Designing a minibinder against an HTH arsR-type protein

The target is an HTH arsR-type domain-containing protein from Gammaproteobacteria.

Target sequence: MENDERLDAVFFALSDKRRRLLLAELAAGPRSVSELATITGMKLSATSKHIALLEAGSLLFKTRHKREVYCHLNFDVWQEVTSYIAMHAKFWSGRIDELEAHLKDTGAR

Starting binder: SKELAEGATSFLELIEKLLKSGKADEAIDIFSFLKKVNLEIMKKRGDKEKFKKIQEVLDKIEDKLKEFAKKNQ

Co-folded model of the target and the binder:
């Protein structure tokens, strides 16, 4: 149950290219919302909305330093995610092979 | 065990949807991100053997997705 909610938050986060870009920047170190907006080329309001969604899923957390709010990747959560995905590696490989075979059989475009 | 199978299915469905819609580059981006995260964990946590094995697995999945992209655009 808790794992299901965590995986849903991860799925939601990773389904959007903009959220993936924000997360990638945070993997390299803490960033303010304004820094993230500048680095990613996104509007500040859009950046704030994506950050709020990621924070609601516990995929990042915020700290305050003076008047600045800094976002931090929640490495404890992402460590669990990377371990989980790696543990199922043969499942991934097999499913990709099955998809490729299916596409060639049906000629799907 | 059932929750794990359901979770794996949901994340796999995301990847499959991306591949089916010609967005293999986005699936590759997801695994590139996971590799970056694992690398930073290795730097911060110091448990290198465990996370090195995870890195190798993520690399192999990413490589397989890159080969898929080459064959299927």

All structures here are computed, so every binding effect is a prediction, not a measurement.

Trial 1. If the starting binder acquires p.Phe11Ser/p.Leu14Glu/p.Lys64Leu, which direction would binding move?

Result: Sharply downward, by prediction, so the start remains the running best. In binder helix 1, Phe11 packs against target Leu14, Ile85 and Trp92; serine reaches only the target's own Phe11. Binder Glu14 brings charge beside that ring, while Leu64 in helix 3 forfeits a salt bridge to target Asp97. Lost hydrophobic packing probably contributes.

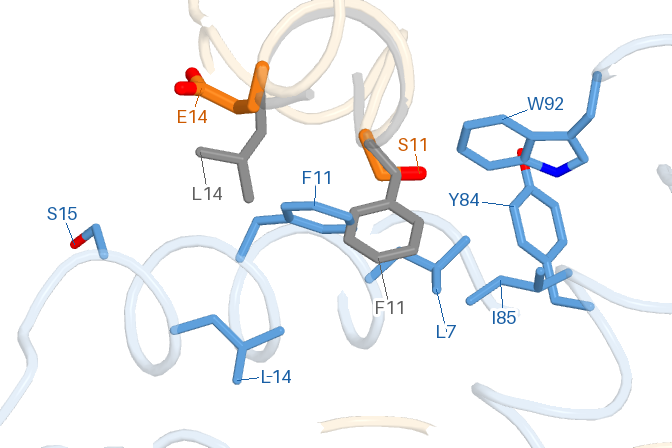
Binder p.Phe11Ser/p.Leu14Glu near target Phe11, Leu14, Ile85 and Trp92, with old side chains gray, new ones orange and target residues blue. The close-ups each come from a single predicted structure, whose polar contacts are dashed; a bond that most other predictions lack is treated as absent in the text.

Trial 2. Is p.Gly7Val/p.Leu14Met/p.Ile54Gln neutral as far as binding goes?

Result: Yes, about neutral in the model, and the running best stands. Binder Val7 fills space beside target Leu7 and Tyr84, while Met14 keeps only target Phe11. In helix 3, Gln54 trades packing on target Thr82 for a hydrogen bond to Ser83. Gains and losses may cancel.

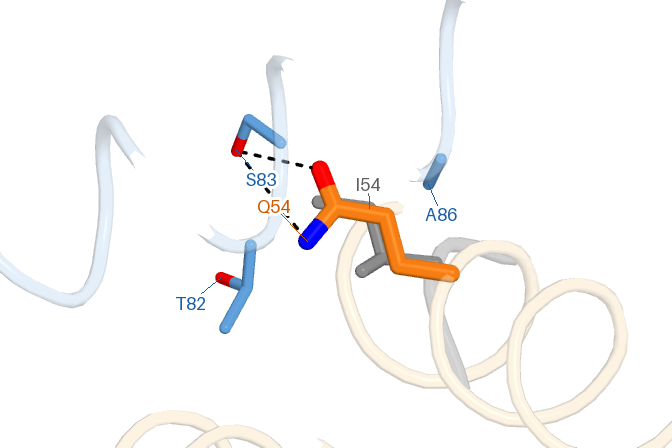
Binder p.Ile54Gln beside target Thr82, Ser83 and Ala86.

Trial 3. Which direction does binding move with p.Leu12Phe/p.Lys44His/p.Arg45Tyr?

Result: Upward, as predicted, making this the running best. At the end of binder helix 2, Tyr45 replaces a salt bridge to target Asp76 with hydrogen bonds to its side chain and backbone, and packs against Phe75 and Gln79. Binder His44 keeps target Phe75, and Phe12 keeps Phe91, Trp92 and Arg95. Rings plausibly suit these aromatic surroundings, though the credit is shared.

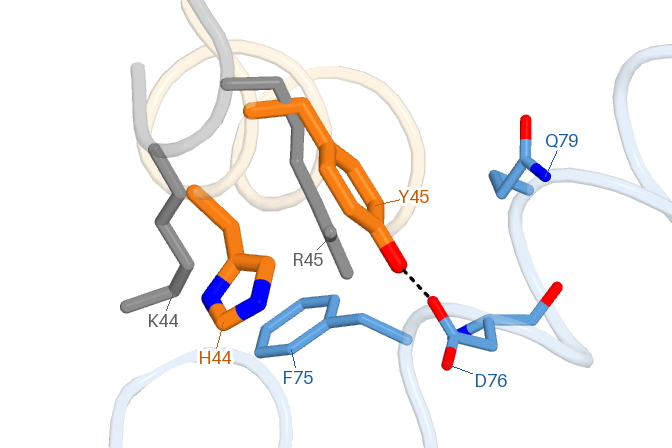
Binder p.Lys44His/p.Arg45Tyr beside target Phe75, Asp76 and Gln79.

Trial 4. Is p.Glu3Ser/p.Leu34Asn/p.Phe68Tyr tolerated without loss of affinity?

Result: No, predicted affinity falls steeply, and the variant is dropped. Midway along binder helix 2, polar Asn34 meets target Thr82 in place of the leucine's partner, Ile85. Binder Tyr68 loses target Ile96, and Ser3 only grazes Asp4. Adding polarity at hydrophobic contacts is the likely cost.

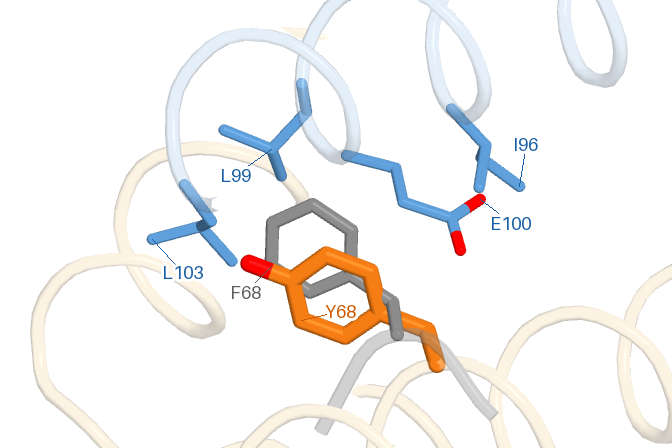
Binder p.Phe68Tyr beside target Ile96, Leu99, Glu100 and Leu103.

Trial 5. What is the call on p.Leu4Asn/p.Asn38Lys/p.Tyr45Arg: keep, cut or indifferent?

Result: Cut; modelled binding is far worse. Back at binder position 45, arginine hydrogen-bonds to target Gln79 but lacks the tyrosine's hold on Phe75 and Asp76. New contacts from binder Asn4 to target Tyr84, and from Lys38 to Thr82, apparently cannot compensate.

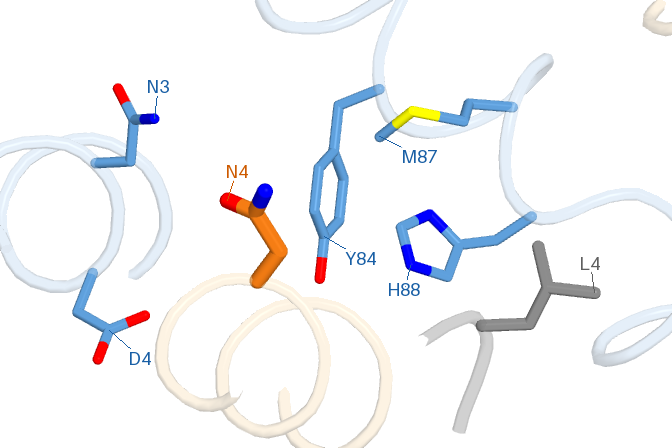
Binder p.Leu4Asn near target Tyr84 and His88, with the old binder laid onto the new pose.

Trial 6. Could p.Leu4Met/p.Glu26Lys/p.Leu34Lys weaken the interaction?

Result: Yes, it is predicted to weaken it greatly, and is rejected. No reliable bound arrangement emerges, so only the old contacts offer clues. Binder Glu26 pairs with target Arg20, which lysine should repel, and Lys34 would bring charge toward target Ile85. Binder Leu4 has no stable contact to lose.

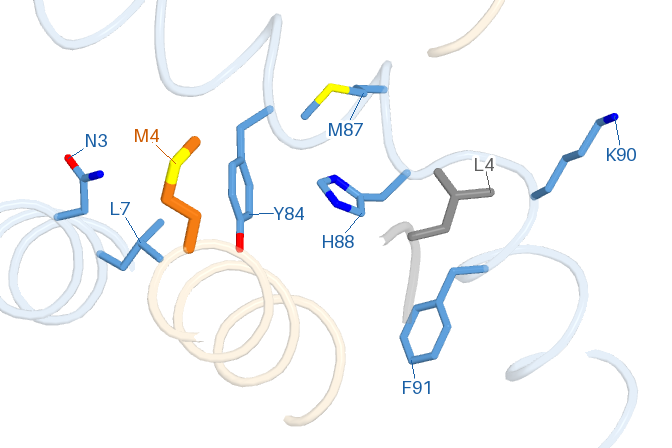
Binder p.Leu4Met near target Leu7, Tyr84 and His88, with the variant laid onto the earlier pose.

Trial 7. If the running best acquires p.Phe12Trp/p.Ile54Ser/p.Leu58Ala, where would binding go?

Result: Downward, most likely, so nothing carries forward. Binder Trp12 extends its reach to target Ile96 and Leu99. In helix 3, however, Ser54 only brushes target Thr82, Ser83 and Ala86, and Ala58 loses a faint contact with Ile85. The shorter side chains may leave gaps.

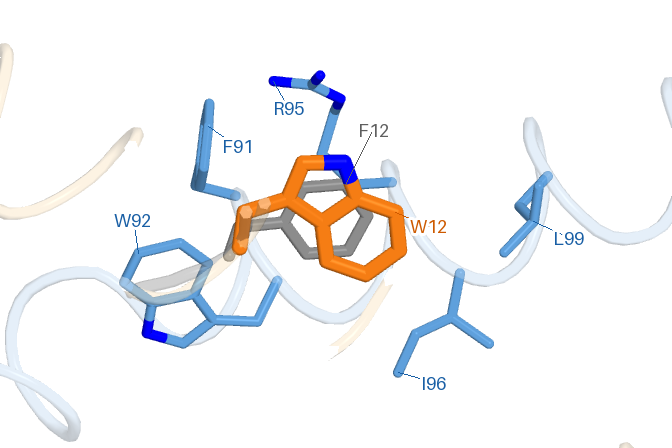
Binder p.Phe12Trp beside target Phe91, Trp92, Arg95, Ile96 and Leu99.

Trial 8. Is p.Glu16Ala/p.Lys50Val/p.Lys64Tyr a neutral change?

Result: No, it is computed to be detrimental and is set aside. Binder Ala16 gives up a salt bridge to target Arg95, and Tyr64 reduces the one with Asp97 to a hydrogen bond. Binder Val50 loses only a light touch on target Gln79. The charge pairs seem worth retaining.

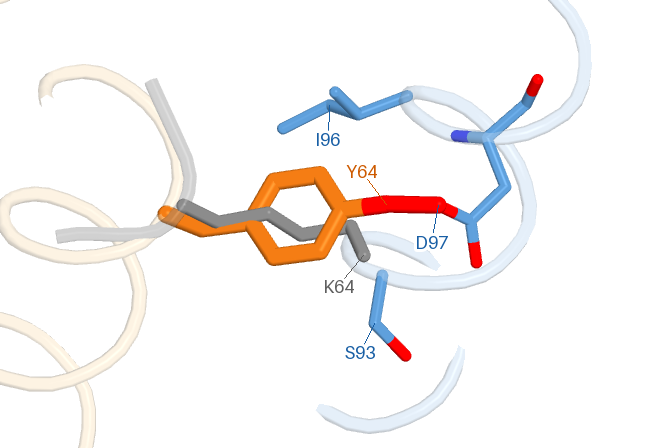
Binder p.Lys64Tyr beside target Ser93, Ile96 and Asp97.

Trial 9. Which way does binding move with p.Ala5Asp/p.Phe12Trp/p.Asn38Asp?

Result: Downward in the prediction, leaving the running best unchanged. Binder Trp12 adds target Ile96, while Asp5 and Asp38 engage the target as little as their predecessors. Elsewhere, binder Phe11 loses target Leu14 and Ile41 loses Trp78. The bulkier ring may shift the fit, but the contacts give no clear cause.

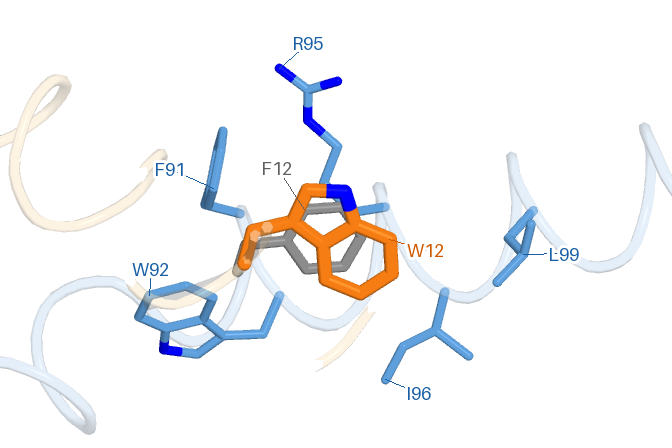
Binder p.Phe12Trp near target Phe91, Trp92, Arg95 and Ile96.

Trial 10. Is p.Ile30Thr/p.Phe33Gln/p.Leu65Ile tolerated without loss of affinity?

Result: No, a large loss is predicted, and the variant is discarded. Binder Ile30 and Phe33 in helix 2 cover target Leu14 and Arg20, with Phe33 also reaching Leu23, Ala24 and Trp78. Of these contacts, only Gln33 against Arg20 remains. Binder Ile65 also loosens from target Ile96. Polar replacements seem ill suited to this largely greasy patch.

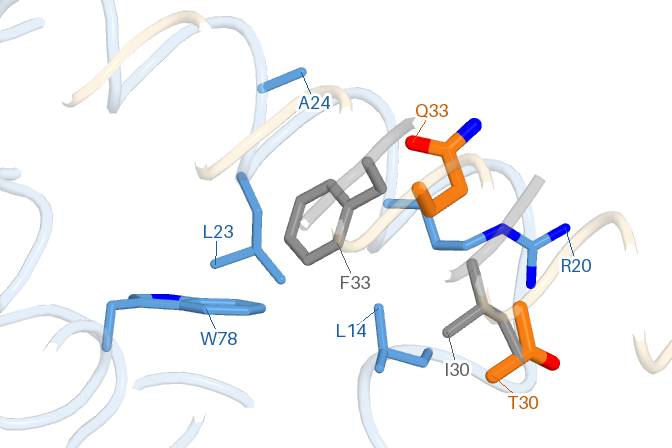
Binder p.Ile30Thr/p.Phe33Gln near target Leu14, Arg20, Leu23, Ala24 and Trp78.

Trial 11. Keep, cut or indifferent for p.Phe11Tyr/p.Phe12Tyr/p.Lys20Gln?

Result: Cut; predicted binding worsens. Binder Tyr11 leaves target Leu14 and Ile85 for Leu7, Phe11 and Tyr84, while keeping Trp92. Binder Tyr12 loses target Arg95, and Gln20 retains Leu99. The added hydroxyls may be awkward to bury.

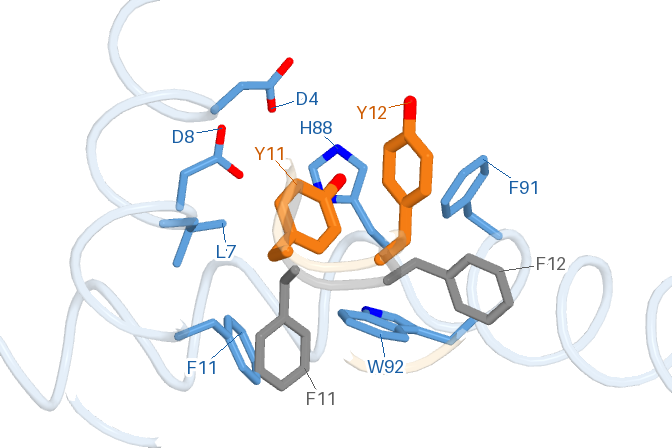
Binder p.Phe11Tyr/p.Phe12Tyr near target Leu7, Phe11, Phe91 and Trp92.

Trial 12. Could p.Asp29Val/p.Glu40Lys/p.Asn72His weaken the interaction?

Result: Yes, it likely does, so the running best stays. Binder Val29 removes a negative charge near target Lys17 and Arg20. Binder Lys40 exchanges packing on target Ala27 for a hydrogen bond to the Ala28 backbone, and His72 swaps a hydrogen bond to Glu100 for packing on Leu103. Poorer charge matching is one possible reason.

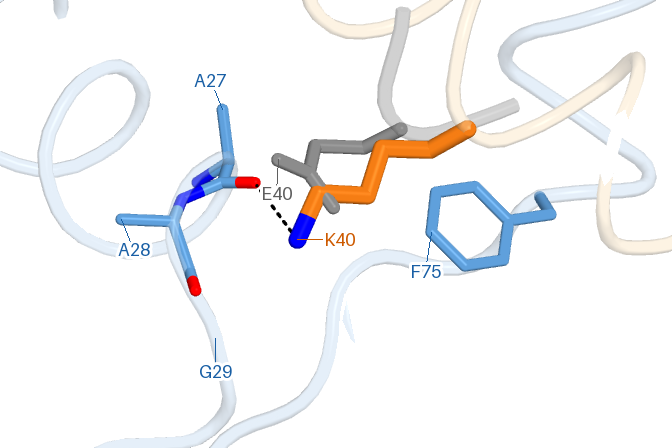
Binder p.Glu40Lys beside target Ala27, Ala28 and Phe75.

Trial 13. Suppose the running best acquires p.Phe11Arg/p.Phe12Arg/p.Leu34Glu: which direction would binding move?

Result: Far downward, by prediction, and the variant is abandoned. The model cannot place this binder with confidence. All three original side chains lie against hydrophobic target residues, including Ile85, Phe91 and Trp92, where burying charges should be costly.

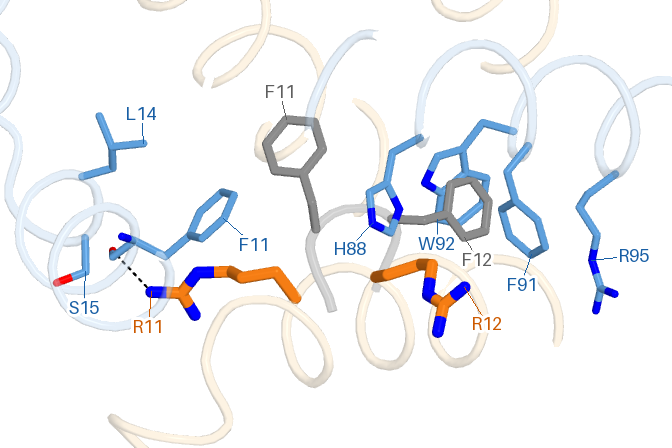
Binder p.Phe11Arg/p.Phe12Arg near target Leu14, Phe91, Trp92 and Arg95.

Trial 14. Is p.Glu16Met/p.Asp29Gln/p.Ile41Thr neutral for binding?

Result: No, it is predicted to be harmful and is not kept. Binder Met16 touches target Arg95 but cannot form a salt bridge, and Gln29 has no lasting contact. In helix 2, Thr41 hydrogen-bonds to target Gln79 but loses Phe75 and Trp78, probably a poor exchange.

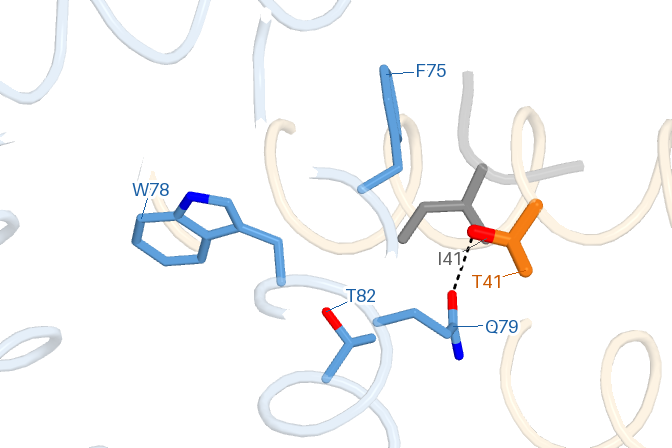
Binder p.Ile41Thr near target Phe75, Trp78 and Gln79.

Trial 15. Which direction does binding move with p.Glu40Ile/p.Leu58Ile/p.Ile61Met?

Result: Downward, as modelled, so the running best holds. Binder Ile40 keeps target Ala27 and Phe75, Met61 keeps Ala89 and Trp92, and Ile58 now packs against Thr82. These contacts do not explain the decline.

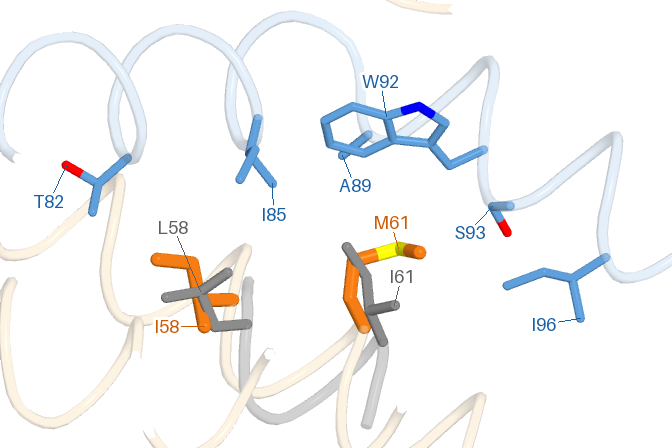
Binder p.Leu58Ile/p.Ile61Met near target Thr82, Ile85, Ala89 and Trp92.

Trial 16. Is p.Ser10Glu/p.Phe11Ile/p.Phe68Asn tolerated without loss of affinity?

Result: No, computed affinity drops heavily, and none is retained. Binder Glu10 approaches the like charge of target Asp8, and Ile11 loses Ile85. Late in helix 3, Asn68 barely reaches the stretch from target Ile96 to Leu103 that phenylalanine covers. Repulsion and lost packing probably combine.

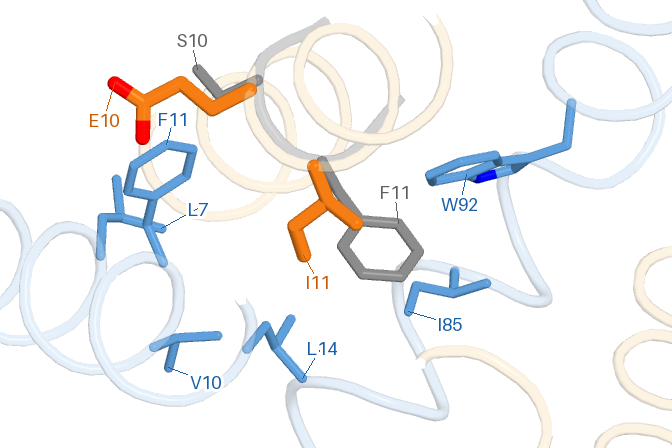
Binder p.Ser10Glu/p.Phe11Ile near target Phe11, Leu14, Ile85 and Trp92.

Trial 17. What is the call on p.Leu4Gln/p.Asn38Glu/p.Ile41Glu: keep, cut or indifferent?

Result: Cut; predicted binding is much worse. Binder Glu38 gains a hydrogen bond to target Thr82, and Gln4 makes no stable contact. Binder Glu41 loses target Phe75 and Trp78, while His44 and Tyr45 also leave Phe75. A charge seems to disrupt this aromatic cluster.

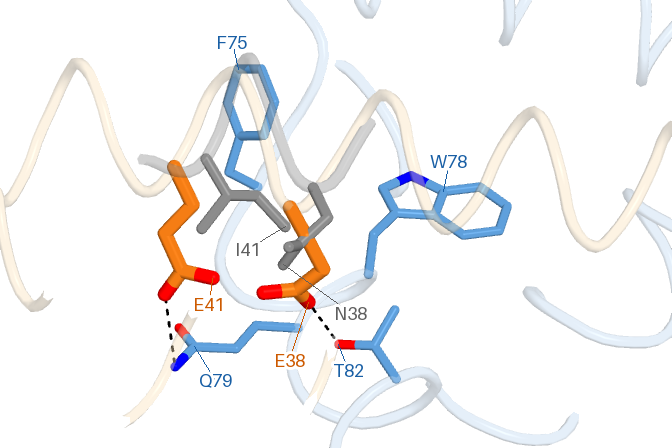
Binder p.Asn38Glu/p.Ile41Glu near target Phe75, Trp78, Gln79 and Thr82.

Trial 18. Could p.Glu3Leu/p.Phe11Asp/p.Ile54Ala weaken the interaction?

Result: Yes, severely in the model, so it is rejected. Binder Asp11 hydrogen-bonds to target Tyr84 but loses Leu14 and Ile85 and sits near the negative Asp8. Binder Ala54 only skims target Thr82 and Ala86, and Leu3 stays unengaged. Repulsion and thinner packing are the likely causes.

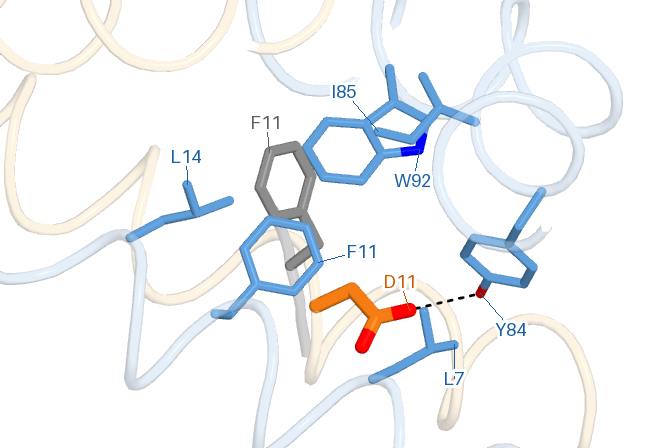
Binder p.Phe11Asp near target Phe11, Leu14, Tyr84, Ile85 and Trp92.

Trial 19. If the running best acquires p.Leu14Gly/p.Phe33Leu/p.Val37Ile, which direction would binding move?

Result: Upward, most likely, and this becomes the running best. Binder Leu33 keeps target Leu14, Arg20, Leu23 and Ala24 but releases Trp78, while the larger Ile37 holds Trp78 and adds Leu73. Binder Gly14 gives up packing on target Leu14 and Ser15, yet binder Leu34 now reaches target Leu14, and Leu18 reaches Phe11. Less bulk may let neighbouring hydrophobic side chains settle closer, though no substitution is isolated.

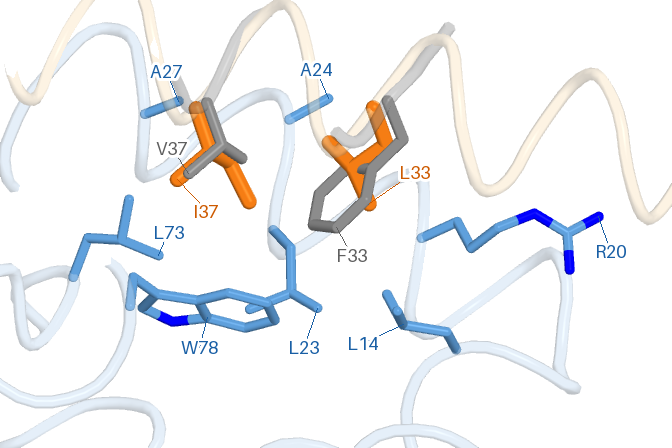
Binder p.Phe33Leu/p.Val37Ile near target Leu14, Leu23, Ala24, Leu73 and Trp78.

The overall best combines the substitutions of trials 3 and 19. It is predicted to bind far better than the start, with a confidently modelled interface.

Final binder: SKELAEGATSFFEGIEKLLKSGKADEAIDIFSLLKKINLEIMKHYGDKEKFKKIQEVLDKIEDKLKEFAKKNQ

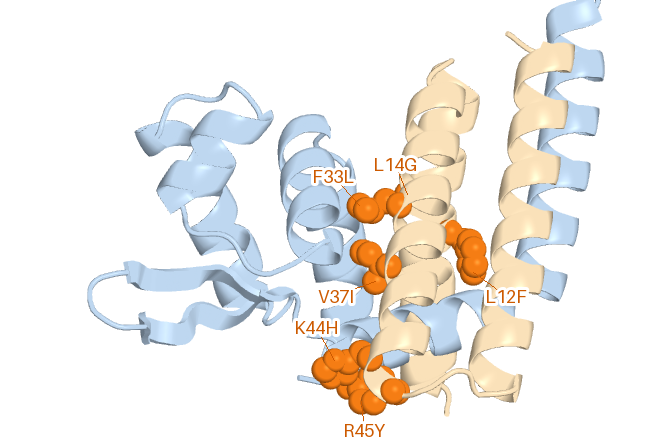
The final complex, with the target pale blue, the binder pale orange and side chains that differ from the start as orange spheres.

What does this target want? Because substitutions come in groups, each preference is an inference. The predictions favor phenylalanine at binder positions 11 and 12, against target Phe11, Ile85, Phe91 and Trp92, and at 68, against Ile96, Leu99 and Leu103. Along helix 2 they favor aliphatic side chains at 30, 33, 34, 37 and 41, covering target Leu14, Leu23, Leu73 and Trp78, followed by His44 and Tyr45 at target Phe75 and Asp76. Binder position 14 can be as small as glycine, while 54 seems to need the bulk of isoleucine or glutamine.

Around this core, the predictions favor complementary charges: binder Glu16 with target Arg95, Glu26 and Asp29 with Arg20, and Lys64 with Asp97. They disfavor polar or charged replacements in the hydrophobic core, acids near target Asp8, tryptophan at binder position 12, and trading broad packing against the target's aromatic rings for a lone hydrogen bond.